Biochemist: How does this 65-residue minibinder sit on its target, a DUF5753 domain-containing protein from Streptomyces?

Target: MELLKNANQRPWWQDWSDVTARHLQTFVSFEATARRICTYEPRHLPTLLQTGEYARALSGARMPEATPSEVERLVEFHQKRVQRFEGSAEKKLICVIDELTLVRPYGDSGVMRRQIDRLIALADNPQFVMRIAELSRPNLPVMLGSTTLFEFDDKLLPEIVYAEHFDDASILQEAGQVHKWIKHFDRLRQVSLSREQSVHHLCKLREMLE

Starting binder: SNSGSGGGAQARREKRIRELFKAKMAVHDAIKAVEKSAPDDQAKINELFDLYHKLAYLLEEAYNA

A model of the two together, with the target as the first chain:
């Protein structure tokens, strides 16, 4: 009875505090409530797009002093985030995938191939709107660092932008700052490949890894 | 099927959601203030962090209900 009471009054992500930084748990608290998430991740694929194999390789590379058990715990956490997002059909992720993240390998070619297979499959899932920003696009409007817009219910809660730093994050709530971020993200989306062009590009990249 | 009181219940839900969000963000601001002024006080930071996530849980529950 006490365990059921505690589970009902605690967010699920607190069970992972042994392997998650405070700013990551804060991020997940917004992710859990958001209806729409807009993101640009310039250095790696957004977590909600990741396979477990990709997440494992990335986590190991980013945390060289972590034990294998700690890495596996973090991967389990990220896969739980994916499961909860996909299980809530009303939630949507809108992202621009920088092609640099597709060419920088994490794991071996098999890991990257299966990661690309997931992206191709997700293109048929209405919860995911993905566009590729090509390496060959001149004058790409570059965004600084990893940033994410969380949209909640438009009528109730203000939008926020979460900006990641090395070991912390900033939360932007001021309407002018949020509006500037939205305009920049929209510009980046406009010059990125369409859905169909992005899927075609993914298929070409996948063939290069066979 | 409560047709006669839907407006009142919705207004109370919306008020609760706004209040929980405001409280959560105020706790976030308090965490950032303590991290700046007293970074060694990890017990206080942890206490505020636990409160933040309890509010986040209640907000998710209210928002998704």
């Amino acid at each position: 009875m006490e365990l059921l009471k505690n589970a009902n009054q605690r967010p699920w992500w607190q069970d992972w505090s042994d392997v998650t930084a405070r700013h990551l748990q804060t991020f997940v608290s917004f992710e859990a409530t958001a209806r729409r998430i807009c993101t640009y991740e310039p250095r790696h694929l957004p977590t909600l797009l990741q396979t477990g194999e990709y997440a494992r390789a990335l986590s190991g590379a980013r945390m060289p002093e972590a034990t294998p058990s700690e890495v596996e715990r973090l991967v389990e956490f990220h896969q739980k985030r994916v499961q909860r997002f996909e299980g809530s059909a009303e939630k949507k992720l809108i992202c621009v995938i920088d092609e640099l993240t597709l060419v920088r390998p994490y794991g071996d070619s098999g890991v990257m191939r299966r990661q690309i297979d997931r992206l191709i499959a997700l293109a048929d899932n209405p919860q995911f709107v993905m566009r590729i920003a090509e390496l060959s696009r001149p004058n790409l409007p570059v965004m600084l660092g990893s940033t994410t817009l969380f949209e909640f219910d438009d009528k109730l809660l203000p939008e926020i932008v979460y900006a990641e730093h090395f070991d912390d994050a900033s939360i932007l709530q001021e309407a002018g700052q949020v509006h500037k971020w939205i305009k920049h993200f929209d510009r980046l989306r406009q010059v990125s490949l369409s859905r169909e062009q992005s899927v075609h590009h993914l298929c070409k990249l996948r063939e290069m890894l066979e | 099927s409560n047709s006669g009181s839907g407006g009142g219940a919705q207004a109370r839900r919306e008020k609760r959601i706004r209040e929980l969000f405001k409280a959560k963000m105020a706790v976030h601001d308090a965490i950032k203030a303590v991290e700046k002024s007293a970074p060694d006080d990890q017990a206080k930071i942890n206490e505020l962090f636990d409160l933040y996530h309890k509010l986040a849980y209640l907000l998710e529950e209210a928002y998704n209900a």

Structural biologist: Its first helix lies against target Leu156, Leu157 and Ile171, and its second runs past target Arg22, Trp13 and Thr33. Every structure and binding outcome here is computed, not measured. Each mutant carries swaps in the binder and is compared with the parent, the best design so far.

Biochemist: Glu35 sits near the like-charged target Asp168, while Tyr63 touches target Thr33, Arg35, Phe152 and Leu157 and hydrogen-bonds to Asp153's backbone. Do p.Glu35Gln and p.Tyr63Leu disrupt association?

Structural biologist: Yes, predicted association is badly disrupted. Leu63 keeps only target Thr33, Gln35 grazes target Arg22, and the binder shifts. Leucine may fit this patch poorly, but either swap could be responsible.

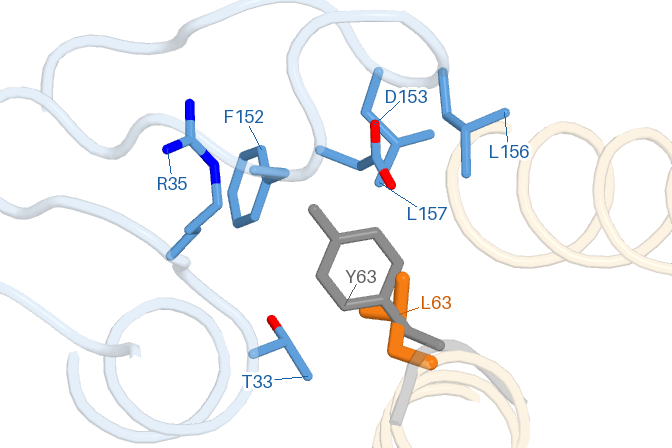
Binder p.Tyr63Leu near target Thr33 and Leu157, with the old side chain gray, the new one orange and target residues blue. Only one of the repeated predictions is pictured each time, with dashes for its possible hydrogen bonds; the description keeps to bonds found in a majority of the models.

Biochemist: Arg18 touches target Leu156; Tyr57 lies along target Gln9, Arg10 and Pro11 and hydrogen-bonds to Asn8's backbone. Do p.Arg18Glu and p.Tyr57Phe do anything to binding?

Structural biologist: Yes, they greatly weaken predicted binding. Phe57 keeps the packing but loses the hydrogen bond, and Glu18 only brushes the target leucines. The missing hydroxyl or the reversed charge could matter.

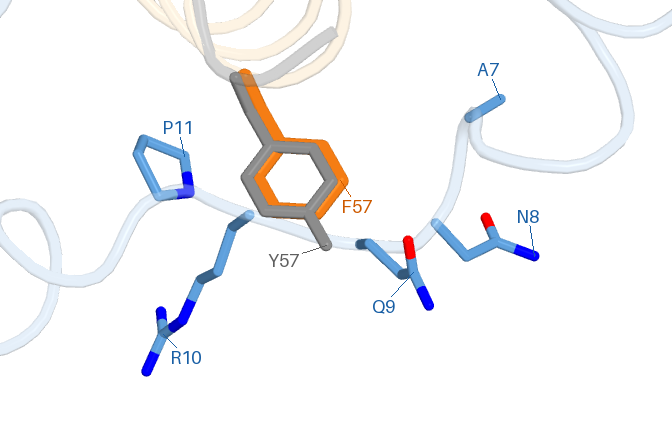
Binder p.Tyr57Phe beside target Asn8 through Pro11.

Biochemist: His28 rests on target Ile171, and Glu35 remains near target Asp168. Is binding gained or reduced with p.His28Trp and p.Glu35Gln?

Structural biologist: Reduced, in the prediction. Yet Trp28 adds target Thr26, the like-charge pairing disappears, and binder Lys32 gains a hydrogen bond to target Ala169's backbone. The contacts don't explain this loss.

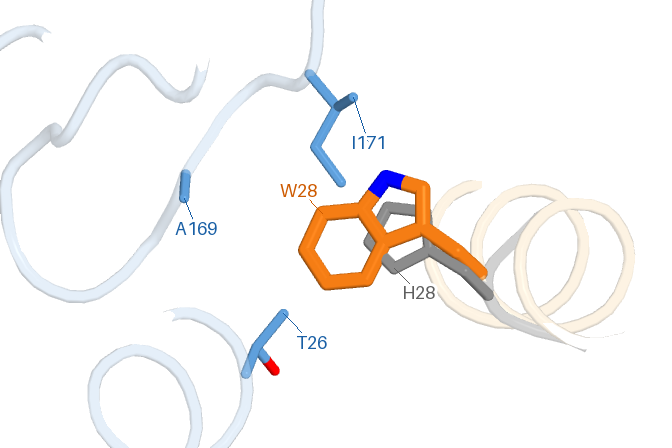
Binder p.His28Trp with target Thr26, Ala169 and Ile171.

Biochemist: Ile17 touches target Leu156 and Leu157, and Tyr57 follows the target loop around Arg10. Do p.Ile17Met and p.Tyr57Gln disrupt association?

Structural biologist: Yes, modelled association suffers. Met17 retains only target Leu156, Gln57 only target Pro11, and binder Tyr63 loses its hydrogen bond. Thinner packing at both sites is a plausible cause.

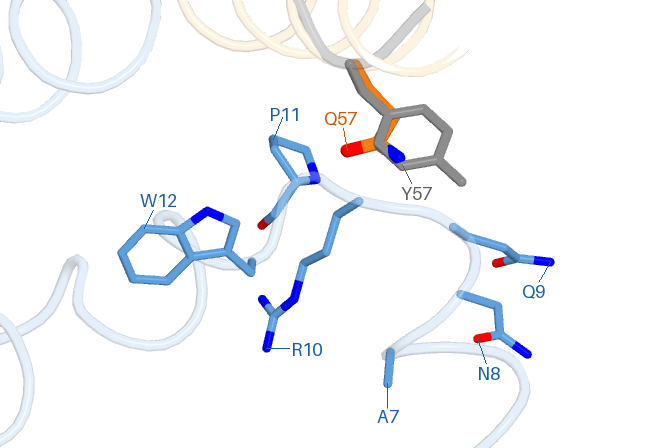
Binder p.Tyr57Gln beside target Gln9, Arg10 and Pro11.

Biochemist: Phe21 nestles against target Phe152, Leu157 and Pro158, with Arg18 on neighbouring target Leu156. Do p.Arg18Ser and p.Phe21Leu affect binding at all?

Structural biologist: Yes, it is predicted to be much weaker. The binder can't be placed reliably, so its new contacts are unknown. Shrinking both side chains may leave this hydrophobic patch poorly covered.

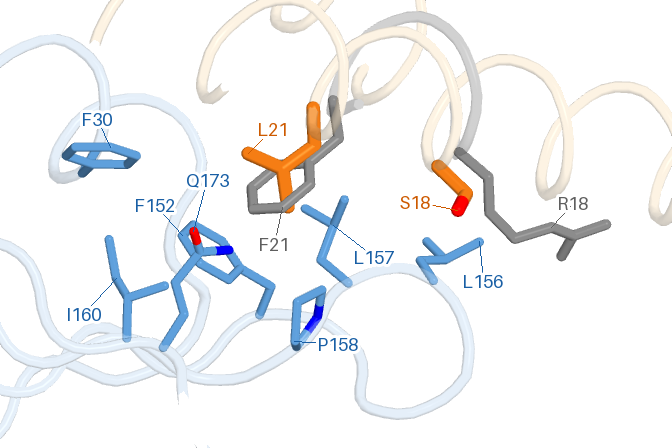
Binder p.Phe21Leu and p.Arg18Ser with target Phe152, Leu156 and Leu157.

Biochemist: Glu60 touches target Ala32, and Tyr57 covers target Gln9 through Pro11. Is binding gained or reduced with p.Tyr57Trp and p.Glu60Ala?

Structural biologist: Sharply reduced, by computation, and no dependable arrangement emerges. Tryptophan might be too bulky for that loop, or alanine too short to reach the target.

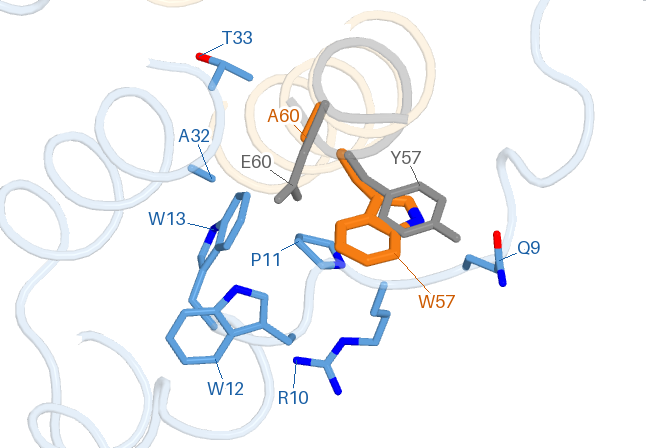
Binder p.Tyr57Trp and p.Glu60Ala with target Pro11, Trp13 and Ala32.

Biochemist: Lys44 has no lasting target contact, while Tyr63 spans the patch from target Thr33 to Leu157. Do p.Lys44Arg and p.Tyr63Met disrupt association?

Structural biologist: No, predicted association is promoted, and this mutant becomes the parent. Met63 touches target Thr33 and Leu157, binder Glu60 also reaches Thr33, and Arg44 finds no steady partner. Flexible methionine may suit the patch, keeping the Leu157 contact that leucine loses, though neither swap is tested alone.

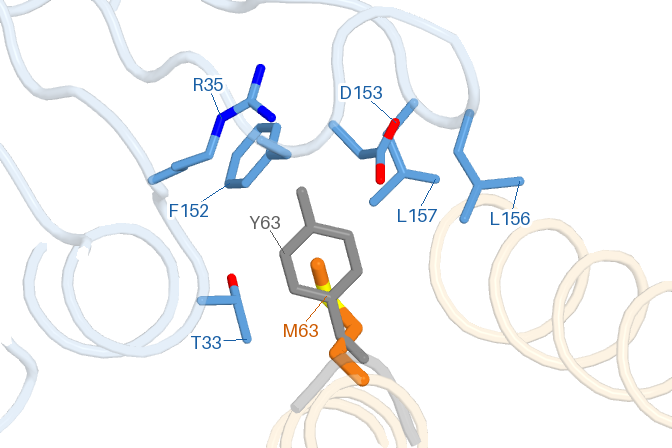
Binder p.Tyr63Met among target Thr33, Phe152 and Leu157.

Biochemist: Lys32 forms a salt bridge with target Asp168, and Phe21 meets target Phe152, Leu157 and Pro158. Do p.Phe21Leu and p.Lys32Arg do anything to binding?

Structural biologist: Yes, they weaken it greatly in the model. Arg32 keeps the bridge and adds a hydrogen bond to target Ala169's backbone, but Leu21 touches only target Leu157. That suggests the lost aromatic packing is costly.

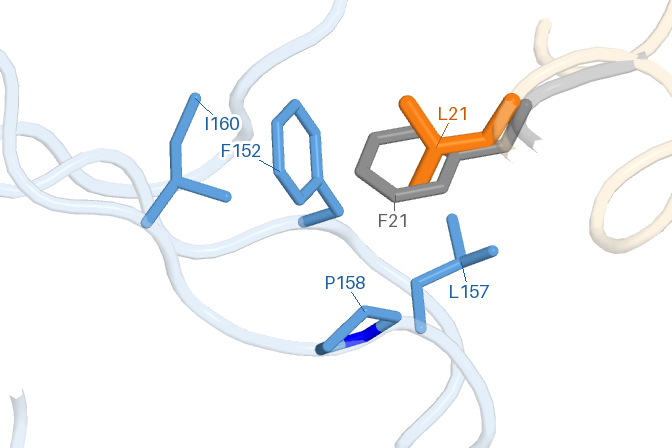
Binder p.Phe21Leu beside target Phe152, Leu157 and Pro158.

Biochemist: In this parent, Met25 contacts target Phe30, Ile171 and Gln173, and Phe49 leans on target Arg22. Is binding gained or reduced with p.Met25Gly and p.Phe49Trp?

Structural biologist: Predicted binding is heavily reduced. Trp49 still meets Arg22, but Gly25 has no stable contact and the binder moves. Glycine removes a hydrophobic side chain and tends to destabilize helices, although the larger ring could also contribute.

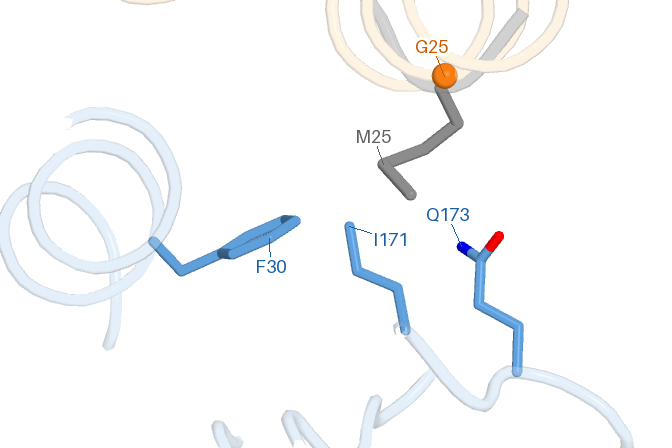
Binder p.Met25Gly with target Phe30, Ile171 and Gln173.

Biochemist: With Arg18 against target Leu156 and Phe49 against target Arg22, do p.Arg18Ile and p.Phe49Tyr disrupt association?

Structural biologist: Yes, severely, according to the prediction. The placement is too uncertain for contacts to explain why. Every mutant replacing Arg18 fares badly, hinting that it matters, but each carries another swap.

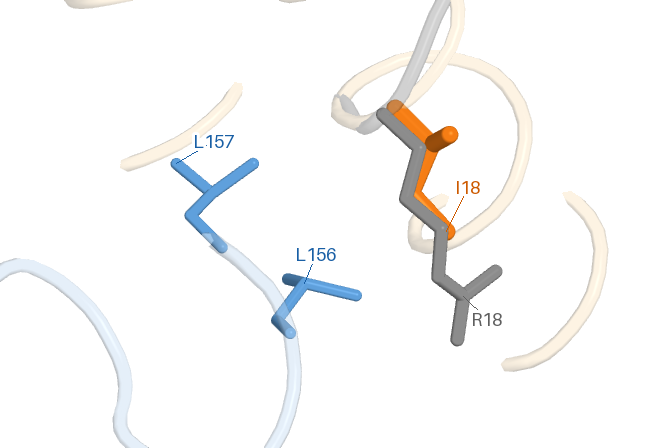
Binder p.Arg18Ile, overlaid on the parent's pose, near target Leu156 and Leu157.

Biochemist: Tyr52 touches target Thr26 and hydrogen-bonds to Ser29; His53 touches target Pro11, Gln14 and Gln25 and hydrogen-bonds to Trp13. Do p.Tyr52Lys and p.His53Phe change binding at all?

Structural biologist: Yes, expected binding is far weaker, with no trustworthy pose. Phenylalanine cannot supply histidine's hydrogen bond and lysine lacks tyrosine's flat ring, so either may mismatch this partly polar surface.

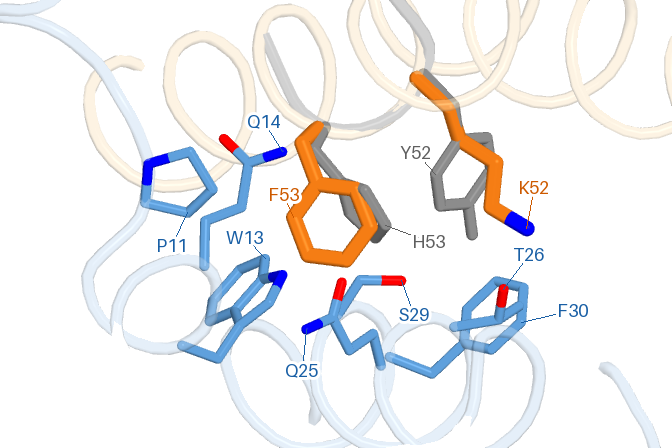
Binder p.His53Phe and p.Tyr52Lys, overlaid on the parent's pose, near target Trp13, Gln25 and Ser29.

Biochemist: His28 meets target Ile171, and His53 bonds to target Trp13. Is binding gained or reduced with p.His28Tyr and p.His53Asn?

Structural biologist: Gained, in the prediction, so both swaps join the parent. Tyr28 adds target Thr26, while Asn53 hydrogen-bonds to target Gln25 as well as Trp13. Target Arg22 gains a salt bridge from binder Glu35 and packing from binder Ile45, and binder Phe49 reaches Gln25. A compact amide that both donates and accepts hydrogen bonds may suit this site, though the credit can't be divided.

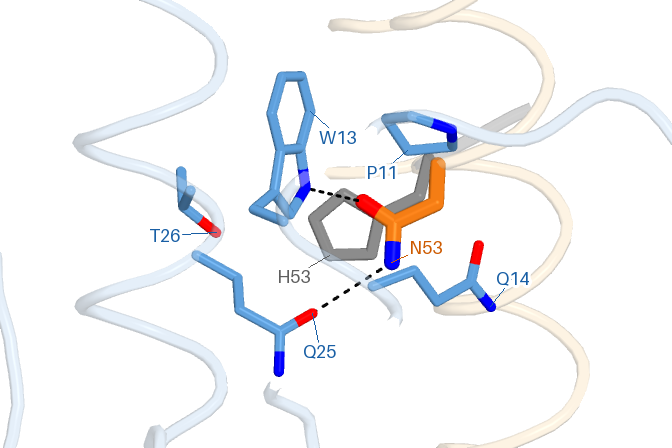
Binder p.His53Asn among target Pro11, Trp13, Gln14 and Gln25.

Biochemist: Asp40, in the binder's loop, has no steady partner, and Asn46 hydrogen-bonds to target Arg22. Do p.Asp40Ser and p.Asn46Asp disrupt association?

Structural biologist: No, computed association is essentially unaffected, and the parent stays. Asp46 forms a salt bridge with Arg22, Ser40 remains unengaged, and binder Met25 picks up target Ile160. Perhaps an arginine already paired with binder Glu35 gains little from another acid.

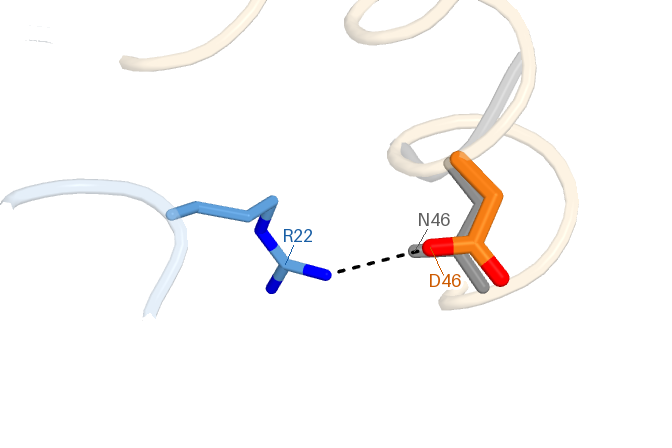
Binder p.Asn46Asp beside target Arg22.

Biochemist: Glu60 now touches target Thr33 and forms a salt bridge with Arg84; Phe21 still covers the patch around target Phe152. Do p.Phe21His and p.Glu60Gln do anything to binding?

Structural biologist: Yes, they weaken predicted binding. His21 keeps only target Leu157, and Gln60 keeps Thr33 without the bridge. A polar ring probably suits the hydrophobic patch less well, and the lost charge may also count.

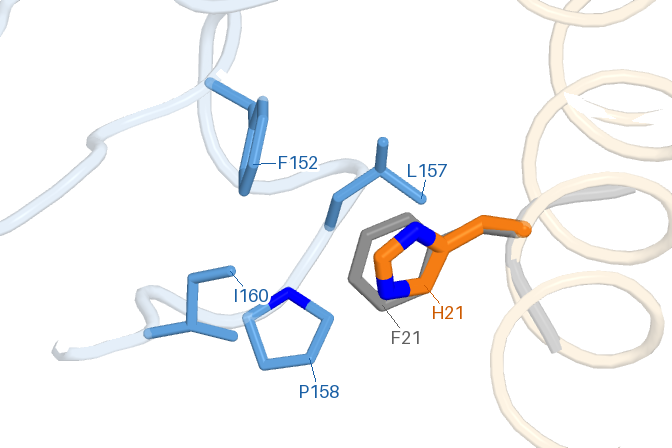
Binder p.Phe21His with target Phe152, Leu157 and Pro158.

Biochemist: Glu35 pairs with target Arg22 but lies near Asp168, and Phe49 rests on target Arg22 and Gln25. Is binding gained or reduced with p.Glu35Lys and p.Phe49Tyr?

Structural biologist: Reduced, as modelled. Lys35 merely skims Asp168, and Tyr49 keeps only Arg22. Binder Gln42 and Ile45 lose Arg22, and binder Asn53 loses its bond to Gln25. These losses seem to outweigh new hydrogen bonds from binder Tyr28 and Lys32 to target Ala169's backbone.

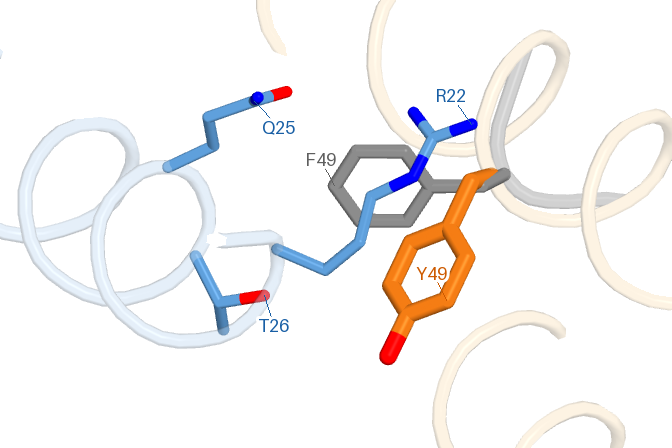
Binder p.Phe49Tyr near target Arg22, Gln25 and Thr26.

Biochemist: Which design comes out best overall?

Structural biologist: The one carrying p.His28Tyr, p.Lys44Arg, p.His53Asn and p.Tyr63Met. It is predicted to bind far better than the start, with a confidently modelled interface.

Final binder: SNSGSGGGAQARREKRIRELFKAKMAVYDAIKAVEKSAPDDQARINELFDLYNKLAYLLEEAMNA

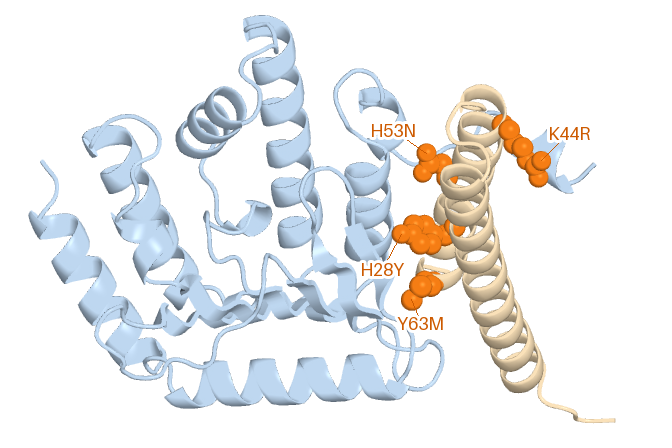
The whole final complex, with the target pale blue, the binder pale orange and side chains that differ from the start as orange spheres.

Biochemist: So what does this target want from a binder?

Structural biologist: On the binder's first helix, the predictions favor hydrophobic Ile17, Phe21 and Met25 against the surface around target Leu157, Phe152 and Phe30. They also favor keeping binder Arg18, with Tyr28 over target Thr26 and Ile171, a positive residue at 32 for target Asp168, and an acid at 35 for target Arg22.

On the second helix, they favor polar Gln42 and Asn46 with nonpolar Ile45 and Phe49 around that same arginine. Binder Tyr52 and Asn53 supply hydrogen bonds, Tyr57 covers the target's Pro11 loop, Glu60 pairs with target Arg84, and flexible Met63 spans target Thr33 and Leu157.

They disfavor smaller or polar residues at binder position 21, glycine at 25, leucine at 63, and replacing Glu35, Phe49 or Tyr57, as well as lysine at 52 combined with phenylalanine at 53. Because the swaps all come in pairs, each preference at a single position remains an inference.